Designing a minibinder against ribosomal silencing factor RsfS from Actinomycetes

Target sequence: MTASERAIELARAGAAAAAEVKATTIEAIDVSDRLIISDVFLIVTGSSEPQINAIVRTVENALVDMGAKRLRREGLGYDAGWVLLDYGELVVHVQGEEEYEEYALPKLWAGAPKIDLGLTNEELGLGEETDTATPRASLSEPDTV

Starting binder: MSDLQELQLEILRQNPRISVMGLILFAAGDPDDVEDLPPRWREKFEEVRREAREVLERRRREQ

Structure prediction before any mutation:
């Protein structure tokens, strides 16, 4: 079983929104093989409670613009260290860096395929990994290609 | 649909308001380190495990 095109479209919209507010890391995994309630986890980390709240808001706004309806929310507010936004076919996880490290969803869902979010390594928070195929989207360089 | 996904569906029929996080943790497998979960997530995970146990017991009675 593989994630629906709609779930992937929602994940990409959420990821772009998270990147605009400089989320620390952004990734998505296809969970449709083991989970009946959703196809995709979009996993975003923020460096502080205010950034986590900003990520949540910008992602929610982007998904509303895509016509998605949030079915439920868990962990928002005083526990801003891990917020869950349930859109059905997409679940968005917004975590602090410490919570992400401690409760690594990708480890719990080992083997789940990664979803291409159409973002650069910098936007995803991968930093200076050696990726010879990475498009150059840095604003510090001109479009020379 | 996998047997795990069918079990999840039965759990949802049994309790439509079951925690999404609890179900996510349950579907990831039965972790040996349940004590490493934050207390609130552990409670949600354990709630789903109880529902799953009830479903499995009911299936046995219906055979």
């Amino acid at each position: 079983m593989t994630a629906s095109e709609r779930a992937i479209e929602l994940a990409r919209a959420g990821a772009a929104a998270a990147a605009e507010v400089k989320a620390t890391t952004i990734e998505a995994i296809d969970v449709s093989d083991r989970l009946i309630i959703s196809d995709v986890f979009l996993i975003v980390t923020g460096s502080s409670e205010p950034q986590i709240n900003a990520i949540v808001r910008t992602v929610e706004n982007a998904l509303v613009d895509m016509g998605a309806k949030r079915l439920r929310r868990e962990g928002l507010g005083y526990d801003a260290g891990w917020v869950l936004l349930d859109y059905g076919e997409l679940v968005v996880h917004v975590q602090g860096e410490e919570e992400y490290e401690e409760y690594a969803l990708p480890k719990l869902w080992a083997g789940a395929p990664k979803i291409d979010l159409g973002l650069t390594n910098e936007e995803l928070g991968l930093g200076e990994e050696t990726d010879t195929a990475t498009p150059r989207a840095s604003l510090s360089e001109p479009d020379t290609v | 649909m996998s047997d795990l996904q069918e079990l999840q569906l039965e759990i949802l029929r049994q309790n439509p308001r079951i925690s999404v996080m609890g179900l996510i943790l349950f579907a990831a497998g039965d972790p040996d380190d349940v004590e490493d979960l934050p207390p609130r997530w552990r409670e949600k995970f354990e709630e789903v495990r109880r529902e799953a146990r009830e479903v499995l017991e009911r299936r046995r009675r219906e055979q």

All structures here are modeled, and the effects on binding are estimates that no experiment has tested.

Binder Q8 hydrogen-bonds to the backbone of target R34 and I36, I18 bonds through its backbone to target R72, and L25 and D36 graze the target. What follows from Q to E at position 8, I to L at 18, L to F at 25 and D to P at 36?

Prediction: The variant ranks worse, with no reliable placement. Glutamate lacks glutamine's hydrogen-bond donor, a possible cause among these substitutions.

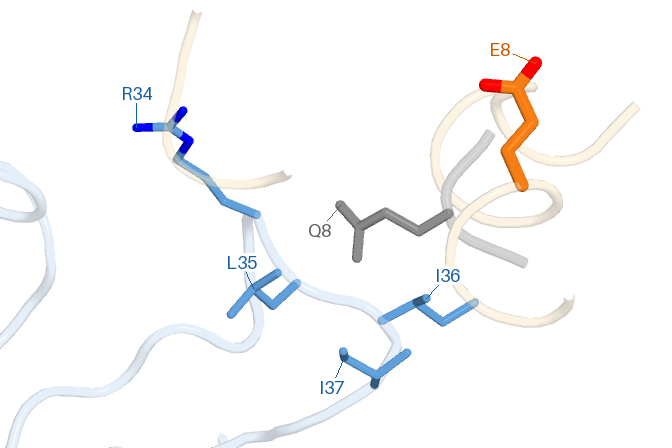
Q to E at position 8 near target R34 and I36, with the old side chain gray, the new one orange and the target blue. Each close-up shows one of several predicted models, with close polar atoms joined by dashes; the description keeps to bonds found in a majority of the models.

Binder L23 rests on target I37, I24 on target F41 and W109, and P38 on target Y103. How do L to A at position 23, I to T at 24 and P to G at 38 fare?

Prediction: They rank worse, and the pose is uncertain. Each removes nonpolar surface, so lost packing is a plausible explanation.

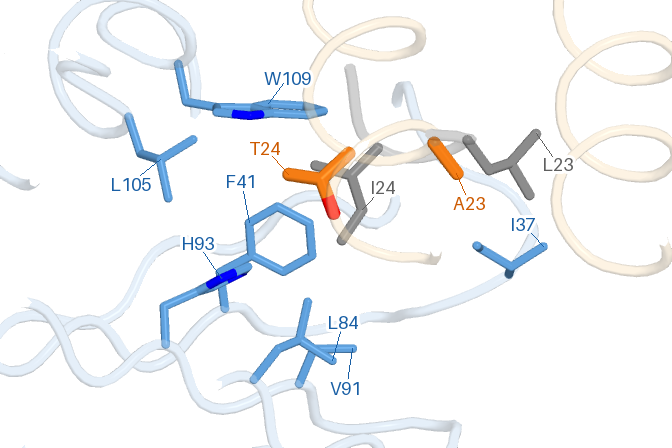
L to A at position 23 and I to T at 24, near target I37, F41 and W109.

Q5, in the binder's first helix, bonds to the backbone of target S32 and touches target I36. What does Q to K at position 5 do?

Prediction: It ranks better and becomes the current lead. Lysine keeps both contacts and adds target R34 and L35, although binder L12 loses target I37. Its longer chain probably lies along this loop while still donating a hydrogen bond.

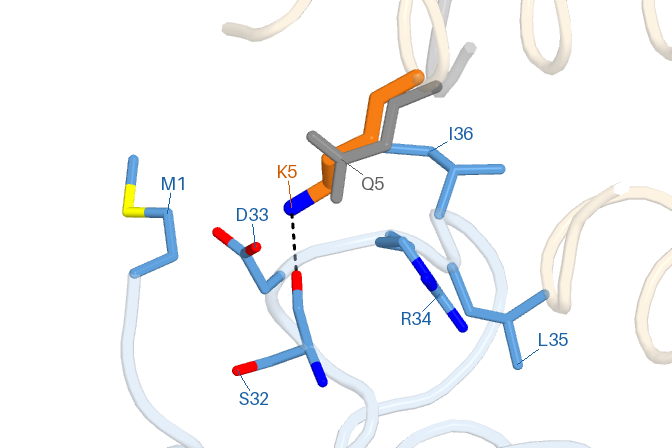
Q to K at position 5, beside target S32 through I36.

Besides bonding to the target backbone, binder Q8 lies against target L35 and I36. How does Q to L at position 8 compare?

Prediction: It ranks far worse, and the model cannot place it confidently. Leucine suits nonpolar neighbors but has no side-chain hydrogen bonds to offer, suggesting that those bonds anchor the helix.

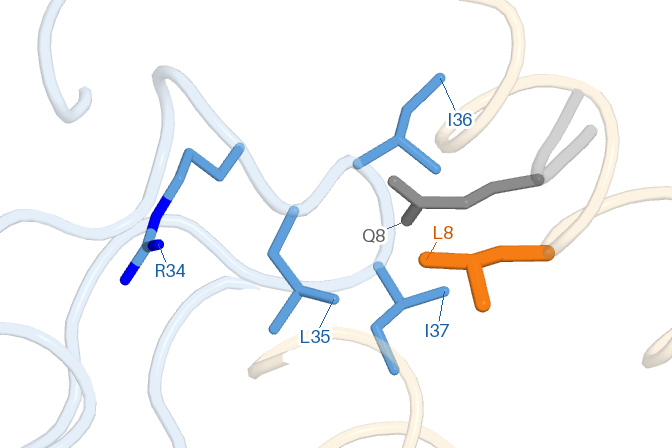
Q to L at position 8, beside target R34 through I37.

L25, in the binder's second helix, only brushes target L108. What about L to F at position 25 alone?

Prediction: The ranking is essentially unchanged, so the current lead stays. The ring packs against L108 and binder L12 regains target I37, but binder W41 loses target W82. These changes may cancel.

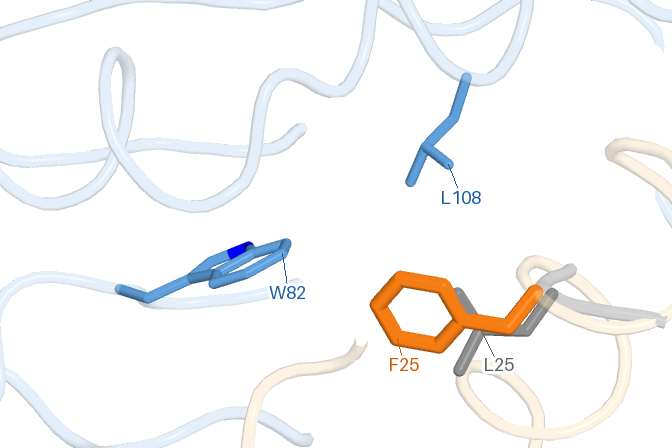
L to F at position 25, near target W82 and L108.

Binder V20 sits against target I37, R72 and L84. What happens with V to T at position 20?

Prediction: Threonine is predicted to boost binding and is kept. It still packs on I37 and L84, and now hydrogen-bonds to target R72, E74 and D86. A hydroxyl on a valine-sized side chain seems to suit this border between nonpolar and charged residues.

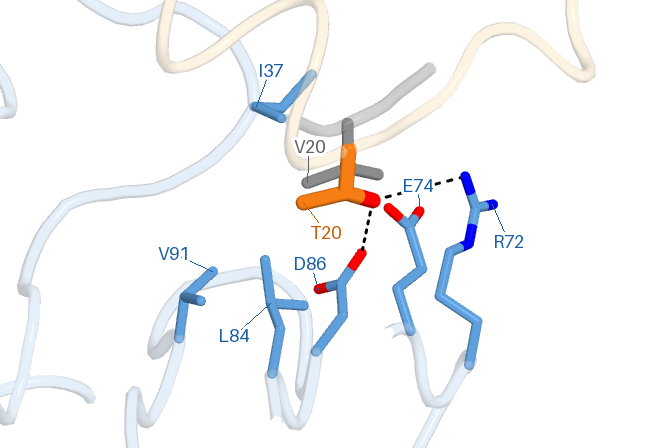
V to T at position 20, among target I37, R72, E74, L84 and D86.

Binder L4 touches target R34, and W41 covers target G75, L76 and W82; D30 and E35 make no lasting contact. Where do L to F at position 4, D to N at 30, E to A at 35 and W to M at 41 leave us?

Prediction: With a design that ranks better and takes the lead. F4 keeps R34, M41 keeps L76 and W82, N30 grazes target L108, and A35 stays clear. Binder M21 gains G75 and A28 gains L108. The fit may be closer, but no substitution can claim the credit.

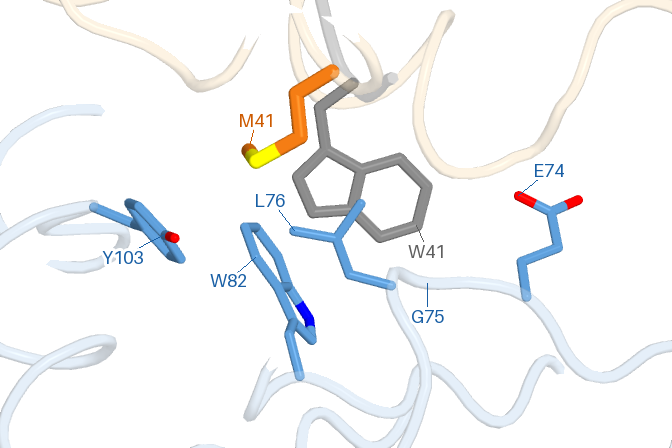
W to M at position 41, near target G75, L76 and W82.

Binder L23 contacts target I37, D33 contacts target L108, V34 skims L108, and D36 has no steady partner. What comes of L to I at position 23, D to E at 33, V to I at 34 and D to K at 36?

Prediction: The set ranks better and carries forward. I23 retains I37, E33 adds target K107, I34 settles onto L108, and K36 brushes target Y103, while binder M21 loses target G75. Longer side chains around K107 and L108 may help.

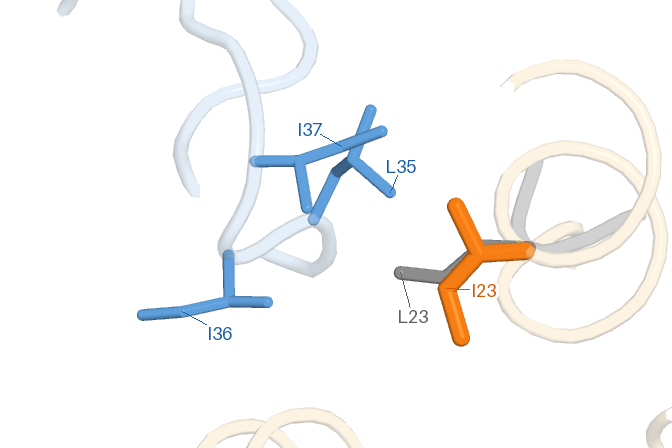
L to I at position 23, beside target L35, I36 and I37.

Binder Q8 retains its bonds to the target backbone, L25 grazes target L108, and A28 nestles against target L108 and W109. How do Q to H at position 8, L to F at 25 and A to R at 28 perform?

Prediction: They rank far worse, with no dependable pose. F25 was neutral alone earlier, so suspicion falls on histidine's different bonding geometry or arginine's bulk.

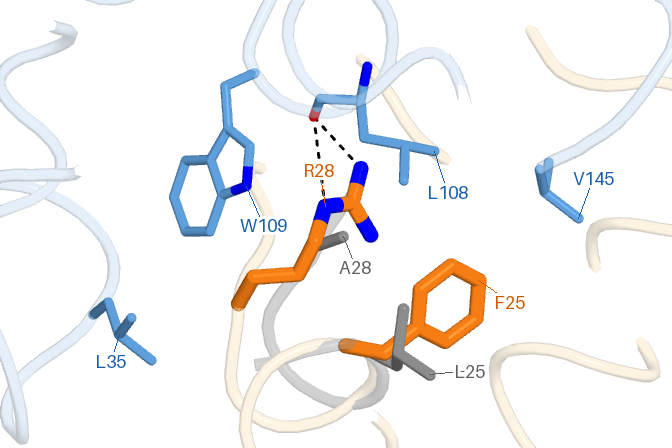
A to R at position 28 and L to F at 25, near target L108 and W109.

Binder K5 bonds to the backbone of target S32 and lies along target R34 and I36. What is the effect of K to D at position 5?

Prediction: Aspartate is expected to diminish binding. Only the I36 contact survives, probably because aspartate is short and cannot donate the hydrogen bond.

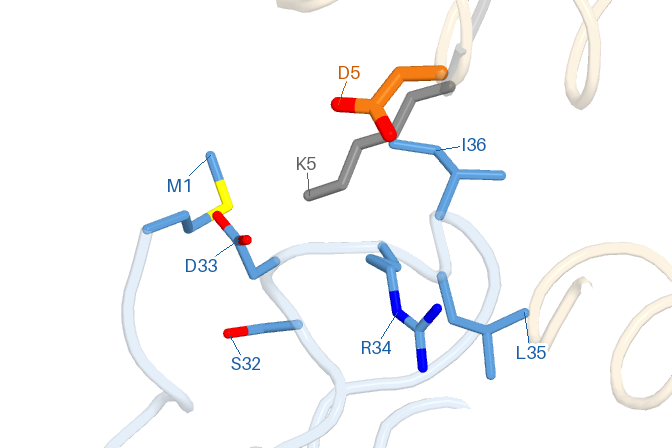
K to D at position 5, beside target S32 through I36.

While binder K5 holds that target loop, G29 barely reaches target R34, and K44 skims target L76. What about K to S at position 5, G to L at 29 and K to E at 44?

Prediction: This trial ranks far worse. S5 has no steady contact, L29 grazes target R34 and L108, and E44 brushes target Y103. Binder T20 gains a bond to target E74, but A27 loses its bond to R34. A loosened hold on the loop may be responsible.

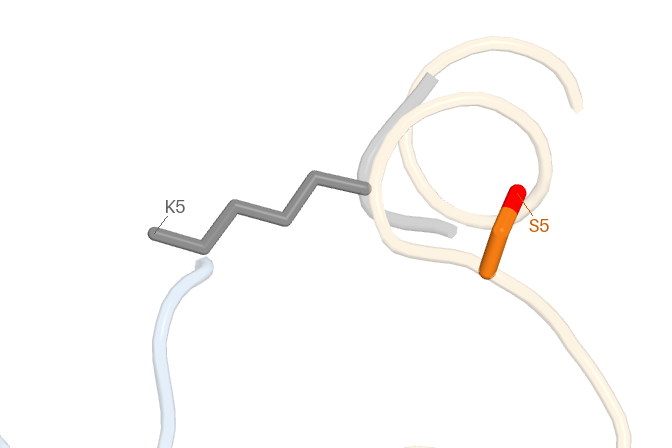
K to S at position 5, with the old binder laid onto the new pose and no target residue close enough to draw.

Binder F4 packs on target R34 and I34 on target L108; L12 skims target I36 and I37, and L25 skims L108. What results from F to M at position 4, L to I at 12, L to F at 25 and I to L at 34?

Prediction: The design ranks far worse. M4 loses R34, L34 only grazes L108, and I12 remains marginal. F25 packs on target W82 and L108, apparently too little compensation.

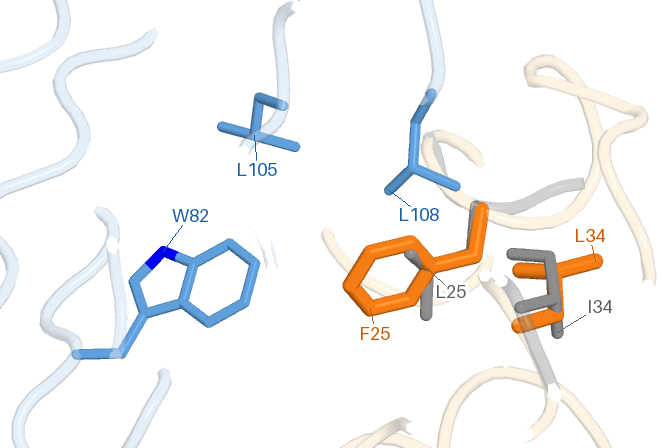
L to F at position 25 and I to L at 34, near target W82 and L108.

Binder Q8 bonds to the target backbone, I24 contacts target L35, F41 and W109, G29 grazes target R34, and R40 grazes target L76 and G77. How do Q to L at position 8, I to T at 24, G to Y at 29 and R to V at 40 compare?

Prediction: They rank far worse. L8 merely packs on target I36, T24 keeps only F41, and V40 brushes L76. Y29 bonds to the backbone of target Y103 and touches target L108, and bonds appear elsewhere, but the losses at 8 and 24 likely matter more.

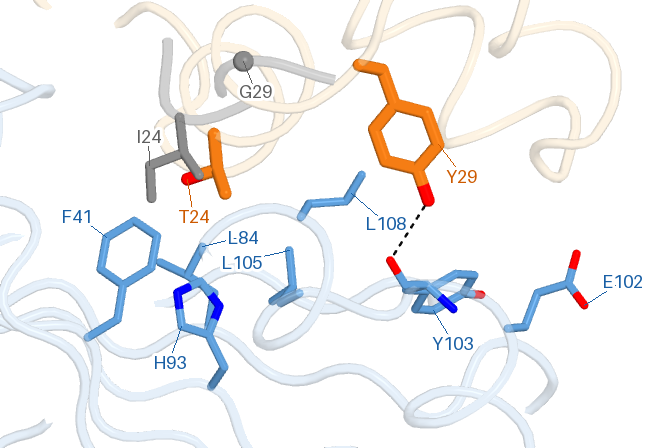
I to T at position 24 and G to Y at 29, near target F41, Y103 and L108.

Binder M1 has no steady partner, K5 holds the target's S32 loop, N30 bonds to the backbone of target K107, and P38 rests on target Y103. What follows from M to A at position 1, K to W at 5, N to F at 30 and P to L at 38?

Prediction: The variant ranks far worse, its placement unresolved. Aromatic rings at 5 and 30 may sacrifice both hydrogen bonds.

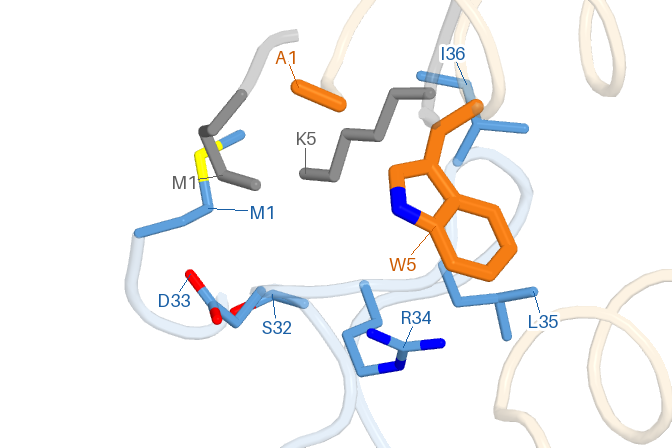
K to W at position 5 and M to A at 1, laid onto the earlier pose near target S32 through I36.

Binder F4 and K5 touch target R34, M21 spans target L76, W82 and L84, and I34 meets target L108. What do F to Q at position 4, K to F at 5, M to I at 21 and I to M at 34 produce?

Prediction: A design that ranks far worse and lacks a trustworthy pose. Phenylalanine cannot make lysine's hydrogen bond, and branched isoleucine may lack methionine's reach, but neither effect is isolated.

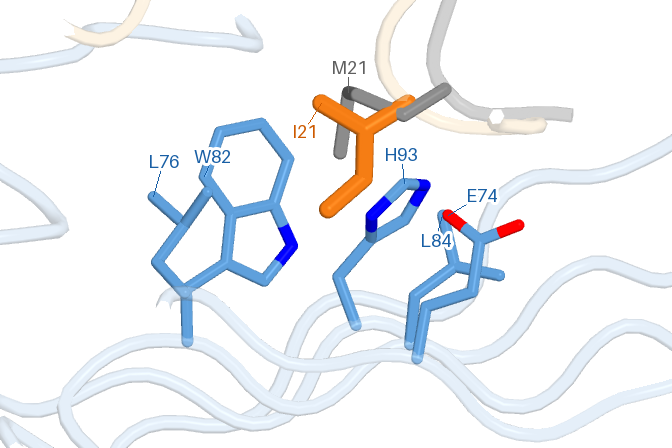
M to I at position 21, near target L76, W82 and L84.

Binder L9 packs on target I36, G29 skims target R34, and L37 touches target Y103. How do L to S at position 9, G to V at 29 and L to R at 37 fare?

Prediction: Together they rank better and become the current lead. S9 barely reaches I36, but V29 packs on target R34 and W109, and the backbones of V29 and binder N30 bond to that of target L108. R37 keeps Y103, adds target A104 and bonds to the backbone of target E102. These added loop contacts plausibly explain the gain.

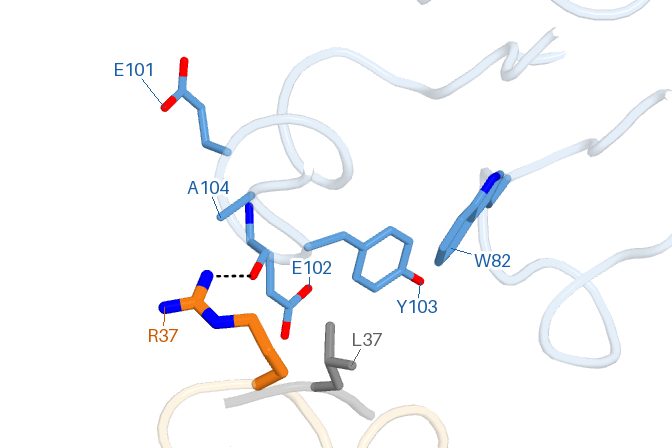
L to R at position 37, near target E102, Y103 and A104.

Binder K5 bonds to target S32 and T20 to target D86; I24 packs on target F41, V91 and W109, and M41 on target L76, W82 and Y103. What about K to L at position 5, T to W at 20, I to L at 24 and M to I at 41?

Prediction: They rank far worse, and no convincing pose emerges. Leucine forfeits the S32 bond, and tryptophan probably crowds threonine's site.

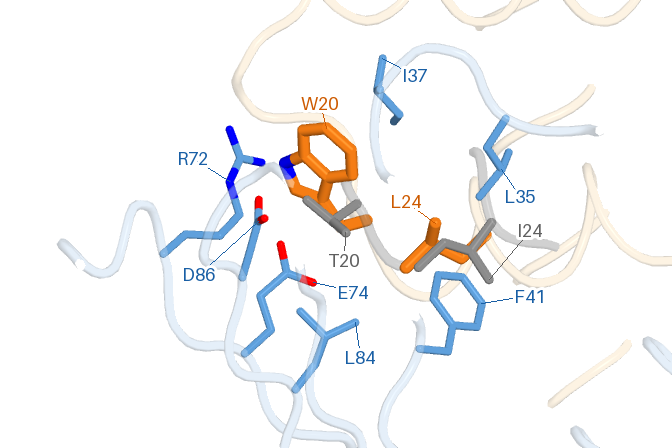
T to W at position 20 and I to L at 24, near target I37, F41 and D86.

The best design, completed by S9, V29 and R37, ranks far better than the start and has a confidently modeled interface: MSDFKELQSEILRQNPRISTMGIILFAAVNPDEIAKRPPRMREKFEEVRREAREVLERRRREQ

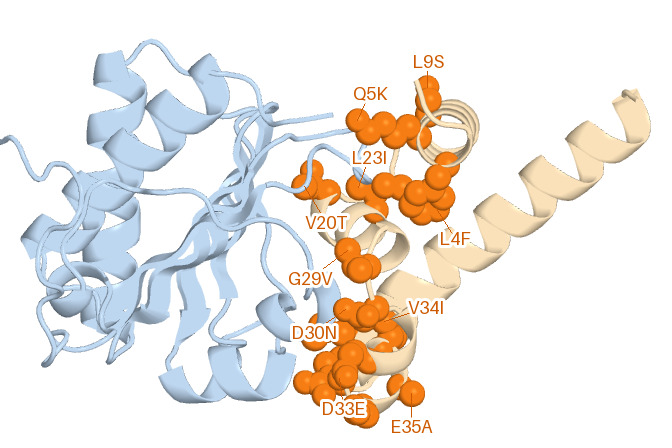
The final complex, with the target pale blue, the binder pale orange and side chains that differ from the start as orange spheres.

The predictions favor hydrogen-bond donors facing the backbone of the target's S32 to I36 loop: lysine at binder position 5 and glutamine at 8. Position 20 favors small, polar threonine beside target E74 and D86. Nonpolar M21, I23, I24 and M41 cover target I37, F41, L76, W82, L84 and W109. Binder V29, N30, E33 and I34 hold the region around target L108, and R37 that around target Y103, though these arrived in groups.

The predictions argue against aspartate at 5 and leucine at 8 and, less certainly, against shrinking 23 and 24 or adding bulk at 20 and 28.